The site on this type II toxin-antitoxin system RelE/ParE family toxin, from an unclassified Butyrivibrio, posed a mixed chemical problem. Aromatic and aliphatic side chains lay among lysines and arginines, so an antibody had to cover greasy surfaces while accommodating positive charge nearby.

Target sequence: MDNYQIVMTPRARFELEEAFVAILELSASLDIAENYIDSIKNAVDQLSAFPKRGRIRERGEFAGKGYREIYIKEYTVIYRINEQALQIQIVAIKPSSIK

Starting antibody Fv: VH: DVKLQESGGGLVQPGGSLKLSCAASGFTFSKYAMSWVRQTPEKRLEWVAYIEDDGGRTYYPDTVKGRFTISRDNAKNTLYLQMNSLKEDTAMYYCARYNTQSPRGFDMDVWGAGTTVTVSS VL: DIQMTQSPSSLSASLGGKVTITCKASQDIVYYLAWYQHKPGKGPRLLIHYASILAPGIPSRFSGSGSGRDYSFSISNLEPEDIATYYCLQTFKGFTFGGGTKLEIK

In silico complex, binder last:
Amino acid sequence: MDNYQIVMTPRARFELEEAFVAILELSASLDIAENYIDSIKNAVDQLSAFPKRGRIRERGEFAGKGYREIYIKEYTVIYRINEQALQIQIVAIKPSSIK
Amino acid sequence: DVKLQESGGGLVQPGGSLKLSCAASGFTFSKYAMSWVRQTPEKRLEWVAYIEDDGGRTYYPDTVKGRFTISRDNAKNTLYLQMNSLKEDTAMYYCARYNTQSPRGFDMDVWGAGTTVTVSS
Amino acid sequence: DIQMTQSPSSLSASLGGKVTITCKASQDIVYYLAWYQHKPGKGPRLLIHYASILAPGIPSRFSGSGSGRDYSFSISNLEPEDIATYYCLQTFKGFTFGGGTKLEIK
């Protein structure tokens, strides 16, 4: 049974850092912000064993090209499965309110 | 109407084998991931196997790994569970369909009525 | 692995009343919690997914809430057909059912 490697693009890594800052500013708590980001990271990690967990993304940025999405808290993680490389490529982590 | 129907349950001796089937109708079977879930005599529900829509990946909990094999035949709209080396596996076995339109990925939205497996001397 | 603790294991309530069942996870499951109704002779029925979203066709007297590790499920205006066993299921990391709650209507 093959596990897929998680690979985050520079954009996705930056957007995760932006999410941390946003939650820190809203909560005024380092613990809340760290736990929030850990929740997103943990959900992303589950894709290595369950690559098809997310539904096909059909609207907004990345629509119509086989990208998948999962919702975690107030964020949407957008990814694709690279079957040849056995990789899950995380391409964006954006507020679910943004299409 | 969307329907799942399990079959193949029965009485089997410890160490024996049994193969369950689940017939699907009313939806495009090949587009859906599937699972087997069992209810023990103590009324606990336990997930026992998962298979992707195309059969590409399968997953099992440690309690059945190496003894149970989930498979599917998309041309026949049928899900299978091969159970070997049976021991404390007495339960009602259900097949279940995952909702492919959920961004959360694991909602089991349609279930069969189950088939009983009894492991007894 | 994630453990799920469901409480109570059984309860009894009057027609027209309200009951609440809880599930506690051993770690944050980020709303990835579903509630199922199970009656003898039938397969489980999905009532609620993603902690609070009603499944299609489920009446609004069923509700769910919670976050993090702590989740609740309620049935208001109890009816005779609500006699069943109820289970939570976490799907954040693998699949773990709660121990179940047998509901009786007196």
């Amino acid at each position: 049974m093959d596990n897929y490697q998680i690979v985050m693009t520079p954009r996705a890594r930056f957007e995760l850092e932006e999410a941390f800052v946003a939650i820190l500013e809203l909560s005024a708590s380092l613990d809340i912000a760290e736990n929030y980001i850990d929740s997103i990271k943990n959900a992303v990690d589950q894709l290595s064993a369950f690559p098809k967990r997310g539904r096909i993304r059909e609207r907004g940025e990345f629509a119509g090209k086989g990208y998948r999405e999962i919702y975690i808290k107030e964020y949407t993680v957008i990814y694709r499965i690279n079957e040849q490389a056995l990789q899950i490529q995380i391409v964006a982590i954006k507020p679910s309110s943004i299409k | 109407d969307v329907k799942l129907q399990e079959s193949g349950g029965g009485l089997v001796q410890p160490g024996g084998s049994l193969k369950l089937s689940c017939a699907a109708s009313g939806f495009t079977f090949s587009k859906y991931a599937m699972s087997w879930v069992r209810q023990t005599p103590e009324k606990r529900l336990e997930w026992v196997a998962y298979i992707e829509d195309d059969g590409g990946r399968t997953y099992y909990p440690d309690t059945v790994k190496g003894r149970f094999t989930i498979s599917r035949d998309n041309a026949k709209n049928t899900l299978y569970l091969q159970m070997n080396s049976l021991k404390e596996d007495t339960a009602m076995y259900y097949c279940a369909r995952y909702n492919t339109q959920s961004p959360r990925g694991f909602d089991m939205d349609v279930w069969g009525a189950g088939t009983t497996v009894t492991v007894s001397s | 692995d994630i453990q799920m603790t469901q409480s109570p294991s059984s309860l009894s309530a009057s027609l027209g009343g309200k009951v609440t069942i809880t599930c506690k996870a051993s770690q944050d499951i980020v709303y990835y919690l579903a509630w199922y109704q199970h009656k003898p002779g039938k397969g489980p029925r999905l009532l609620i997914h993603y902690a609070s979203i009603l499944a299609p066709g489920i009446p609004s007297r069923f509700s769910g809430s919670g976050s993090g590790r702590d989740y609740s499920f309620s049935i208001s205006n109890l009816e005779p057909e609500d006699i069943a066993t109820y289970y939570c299921l976490q799907t954040f990391k693998g699949f773990t059912f709660g121990g179940g709650t047998k509901l009786e209507i007196k």

Every structure and outcome described here came from a model's predictions, and none was measured. Numbering runs sequentially along each chain; antibody residues are marked heavy or light, and all others belong to the target.

At the start, acidic residues in heavy CDR-H2 faced target K52, aromatics from both chains gathered around target F50, and light CDR-L1 reached from target S39 to K73. This design was the first lead.

## Trial 1

Light D28A with light T91D was predicted to be deleterious. Alanine removed the hydrogen bond from light D28 in CDR-L1 to target S39. Light D91 kept the backbone hydrogen bond to target R53 but formed no salt bridge, and light Y32 came away from target I72. Either mutation could have been responsible.

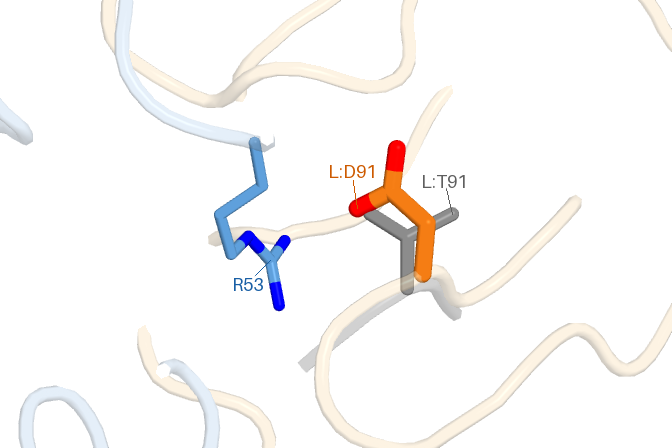
Light T91D near target R53, with the old side chain gray, the new one orange and target residues blue. Dashes in these pictures mark polar contacts in a single prediction; the text goes by what most predictions agree on, which may be fewer bonds.

## Trial 2

Pairing heavy R104A with light V30D also had a deleterious predicted effect. Heavy R104 had only grazed target Y71, and the alanine grazed R53 instead. Light D30 exchanged valine's packing on target S39 for contact with I72 and a hydrogen bond to the K73 backbone. Its neighbors suffered, however: light D28 lost target S39 and light Y31 lost K73, perhaps outweighing the new bond.

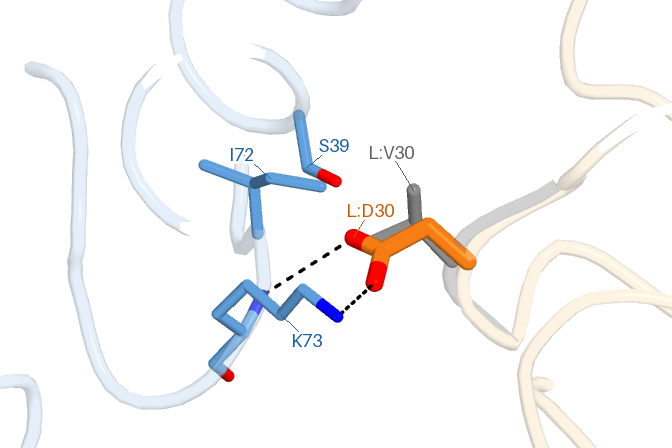
Light V30D with target S39, I72 and K73.

## Trial 3

Heavy F106Q and light F92L together were predicted to be beneficial, and both entered the current lead. In CDR-H3, heavy Q106 gave up the ring's packing on target F50 but stayed against R53 and hydrogen-bonded to the K52 backbone. An amide plausibly suited this polar spot, while framework residue heavy W47 picked up F50.

In CDR-L3, light L92 shifted from target N42 and A43 to A43 and Q46, keeping its backbone bond to R53. Light Y32 moved from target I72 to I70, and light V30 left S39. The two mutations' contributions could not be separated.

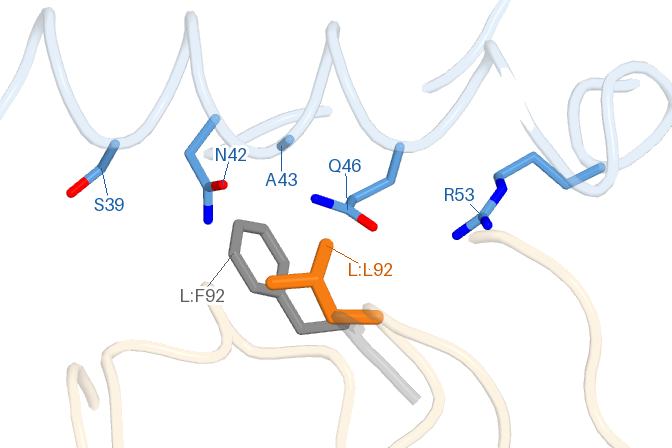
Light F92L with target N42, A43, Q46 and R53.

## Trial 4

The combination of light Y32N and light F95Y was predicted to be strongly deleterious. Light Y32 had packed on target I70 and hydrogen-bonded to the Y71 backbone, whereas the shorter asparagine held no lasting contact. Light Y95 still lay against target F50, making the lost ring in CDR-L1 the more visible suspect.

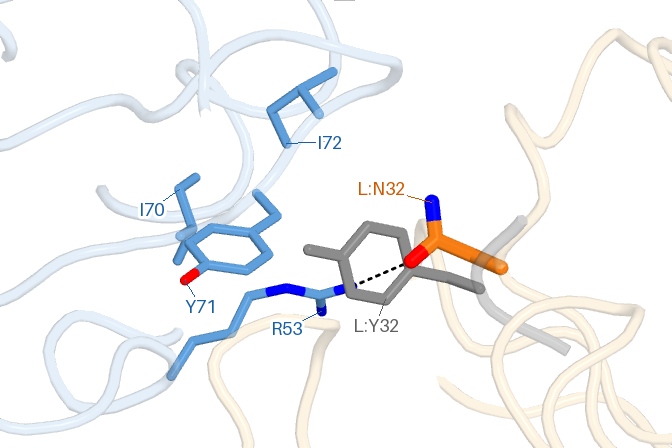
Light Y32N with target I70, Y71 and I72.

## Trial 5

For heavy G105L with light Y50W, the prediction was strongly deleterious. Heavy G105 had brushed target R53 and I70, and light Y50 in CDR-L2 had brushed Y71, I72 and K73. Both replacements added bulk and may have crowded the interface, but the model could not place the antibody reliably enough to show this.

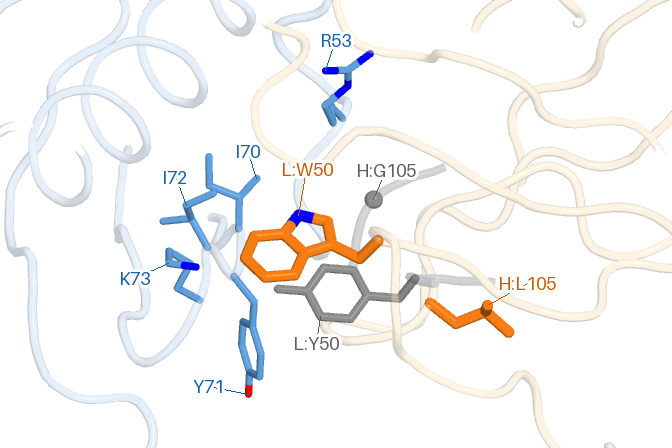
Light Y50W and heavy G105L with target R53, I70, Y71, I72 and K73.

## Trial 6

Heavy Y59R plus heavy G105S was predicted to be deleterious. In CDR-H2, heavy R59 retained packing on target A49 and F50, reached M1, and replaced tyrosine's bond to the F50 backbone with bonds to the D2 and A49 backbones. Heavy S105 made no persistent contact. Meanwhile, heavy W47 lost target F50, heavy Q106 switched its hydrogen bond from K52 to R53, and light Y32 left I70. The new bonds apparently did not repay these disturbances.

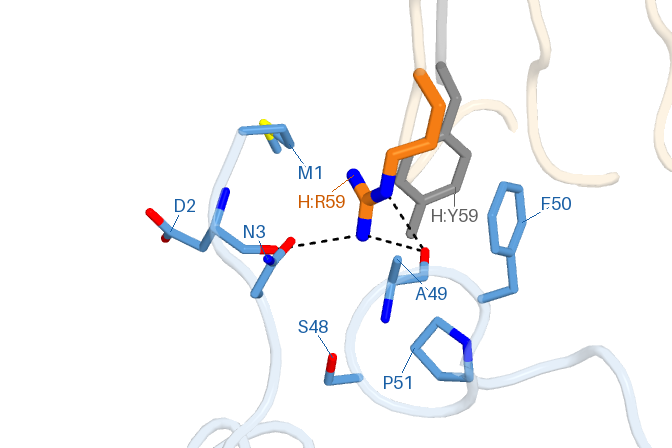
Heavy Y59R with target M1, D2, A49 and F50.

## Trial 7

A strongly deleterious prediction followed light Y50F and light F95L. Without the hydroxyl, light F50 skimmed only target Y71. Light L95 no longer held target F50 as phenylalanine had, and heavy W47 lost that contact too. A weakened aromatic cluster was a likely cause, although neither mutation was tested alone.

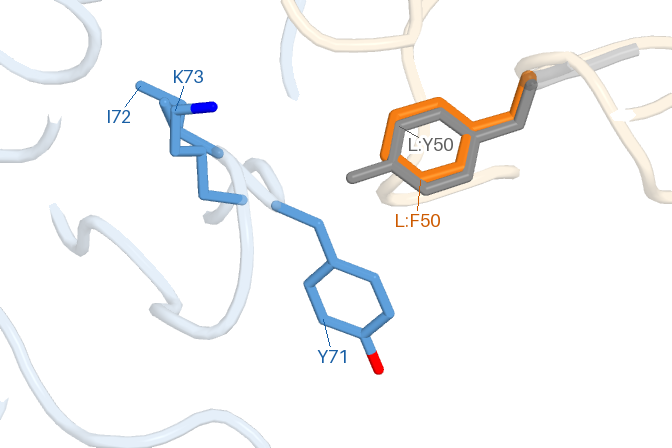
Light Y50F with target Y71, I72 and K73.

## Trial 8

Heavy P103F combined with light L92Q was predicted to be strongly deleterious. Heavy P103 had nestled against target R55 and Y71, with a hydrogen bond between its backbone and that of Y71; light L92 had covered A43 and Q46. No dependable binding geometry emerged, so crowding by phenylalanine and the loss of leucine's nonpolar surface remained conjectures.

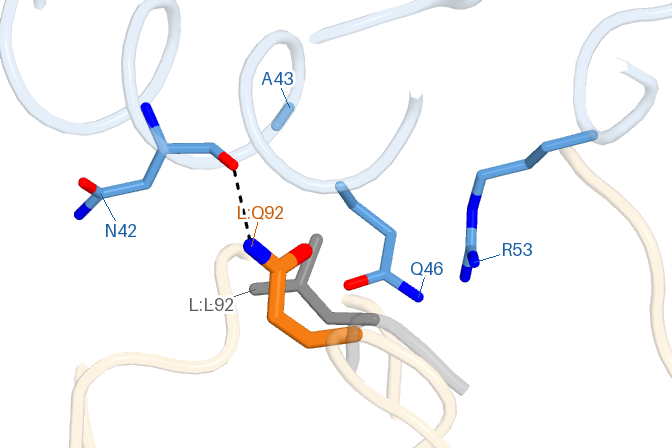
Light L92Q with target N42, A43, Q46 and R53.

## Trial 9

On its own, heavy R104Y was predicted to be beneficial, and it joined the current lead. Both arginine and tyrosine packed on target Y71 from CDR-H3, and light V30 regained target S39. Tyrosine may have offered a better aromatic surface while removing positive charge near a basic site. Alanine had removed that charge too in trial 2, but supplied no ring and came with another mutation.

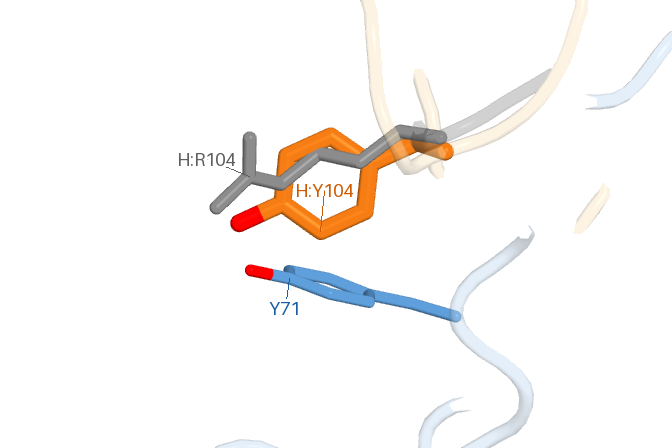
Heavy R104Y with target Y71.

## Trial 10

Heavy R57M was predicted to be neutral, leaving the current lead unchanged. The CDR-H2 arginine had packed on target Y4 and P51, hydrogen-bonded to Y4 and formed a salt bridge with E83, while methionine merely brushed Y4. The arginine had also sat near positively charged target K52, so relief from repulsion may have offset the losses.

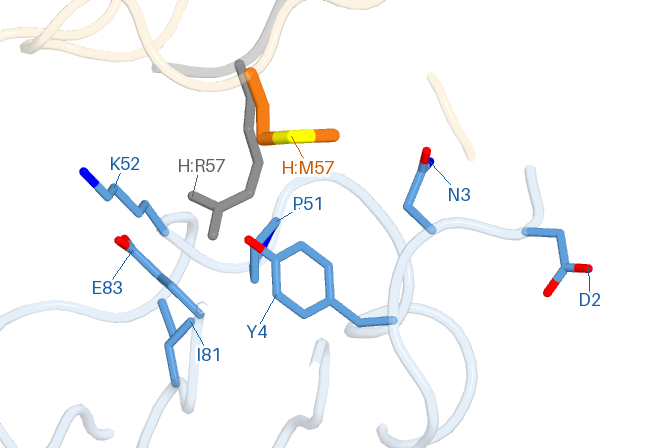
Heavy R57M with target Y4, P51, K52 and E83.

## Trial 11

Together, heavy Y59S and heavy Q106R were predicted to be strongly deleterious. Heavy S59 still touched target F50 but lost A49 and the bond to the F50 backbone. Heavy R106 packed on target F50 and R53, surrendering the K52 backbone bond and placing like charge beside R53. Heavy W47 also lost target F50, and heavy E52 its salt bridge to K52. Reduced packing and repulsion could both have contributed.

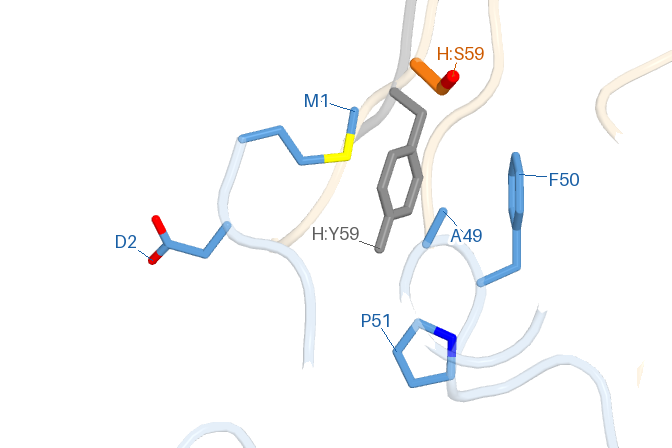
Heavy Y59S with target A49, F50 and P51.

## Trial 12

The single mutation light G94V was predicted to be strongly deleterious. This CDR-L3 glycine had scarcely touched target F50, and valine made no stable contact. Yet heavy W47 lost target F50, and heavy Y59 lost both A49 and its bond to the F50 backbone. Glycine probably provided space, or a backbone shape, that the surrounding aromatics needed.

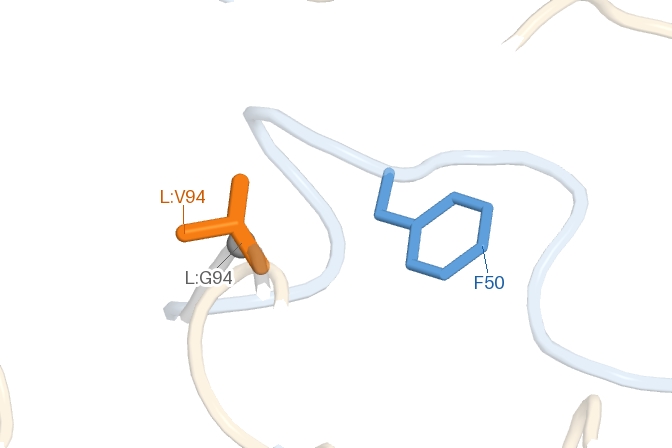
Light G94V with target F50.

## Trial 13

Heavy P103A with light Y32F was predicted to be beneficial, and both were carried into the current lead. Heavy A103 preserved proline's packing on target R55 and Y71 and the backbone bond to Y71. Light F32 stayed on target I70 but, lacking a hydroxyl, lost its bond to the Y71 backbone, which light Y50 took over. Light V30 gained target A43, while light T91 lost its bond to R53. Alongside trial 4, this suggested that the ring at light 32 mattered more than the hydroxyl, though the gain belonged to the pair.

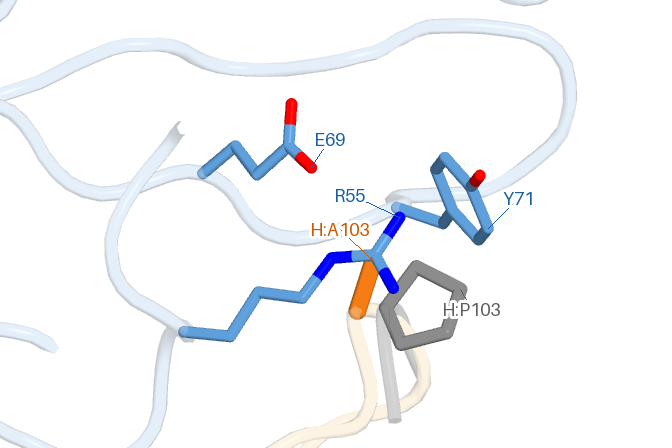
Heavy P103A with target R55, E69 and Y71.

## Trial 14

Light Y50L and light T91Y gave a strongly deleterious prediction. By then, light Y50 packed on target Y71 and hydrogen-bonded to the Y71 and K73 backbones; leucine kept none of this. Light Y91 restored a backbone bond to target R53, which threonine had been only grazing, but heavy W47 and Y59 loosened their hold on F50. The restored bond seemed poor compensation.

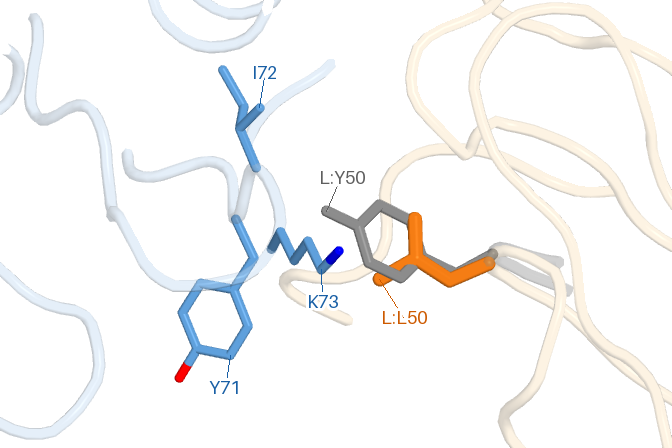
Light Y50L with target Y71, I72 and K73.

## Trial 15

Light V30P came out neutral in the prediction and was not retained. Proline kept valine's contact with target K73 but dropped S39 and A43, and light Y50 lost its bond to the Y71 backbone. In possible compensation, heavy A103 reached target E69 and light Y31 hydrogen-bonded to E74.

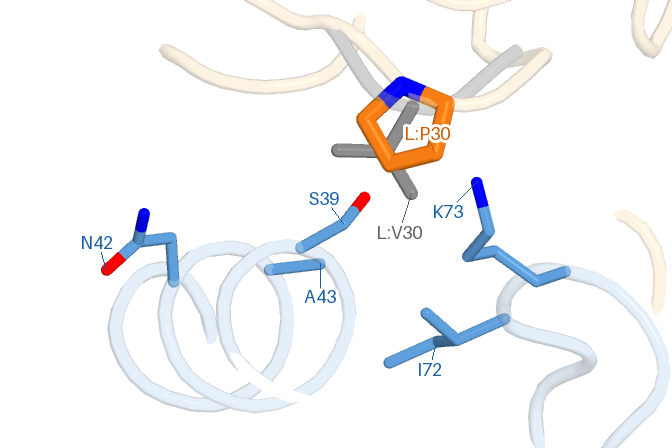
Light V30P with target S39, A43 and K73.

## The final design

The best design came from trial 13 and carried heavy P103A, R104Y and F106Q with light Y32F and F92L. It was predicted to be greatly improved over the start, with a confidently modelled interface.

Final sequences: VH: DVKLQESGGGLVQPGGSLKLSCAASGFTFSKYAMSWVRQTPEKRLEWVAYIEDDGGRTYYPDTVKGRFTISRDNAKNTLYLQMNSLKEDTAMYYCARYNTQSAYGQDMDVWGAGTTVTVSS VL: DIQMTQSPSSLSASLGGKVTITCKASQDIVYFLAWYQHKPGKGPRLLIHYASILAPGIPSRFSGSGSGRDYSFSISNLEPEDIATYYCLQTLKGFTFGGGTKLEIK

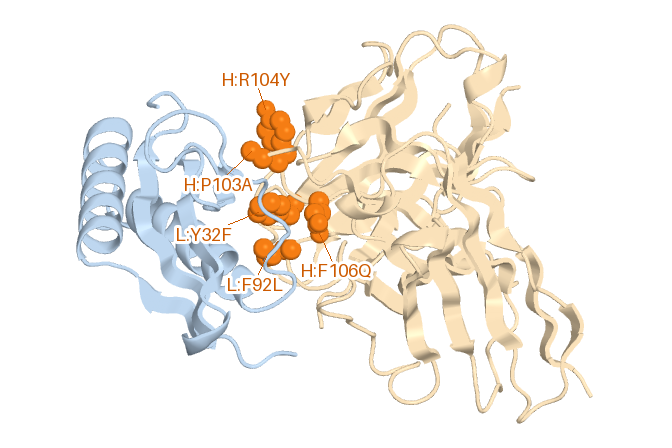
The final complex, with the target pale blue, the antibody pale orange and side chains that differ from the start as orange spheres.

## What the target wanted

The predictions favored aromatics around target F50, supplied by heavy W47, Y50 and Y59 and light F95, with glycine at light 94. Along target I70 to K73, they favored tyrosine at heavy 104 and light 50, phenylalanine at light 32 and a small side chain at heavy 103. Leucine at light 92 suited target A43 and Q46.

Target K52 was met by heavy E52, D53 and D54, which were never varied, and its backbone by the uncharged amide of heavy Q106. Heavy 57 and light 30 each tolerated a substitution.

The predictions argued against valine at light 94 and, less certainly because those mutations came in pairs, against added bulk at heavy 103 or 105, positive charge beside target R53, and replacing heavy Y59, light Y50, T91 or F95. New hydrogen bonds were not enough when the packing around target F50 came apart.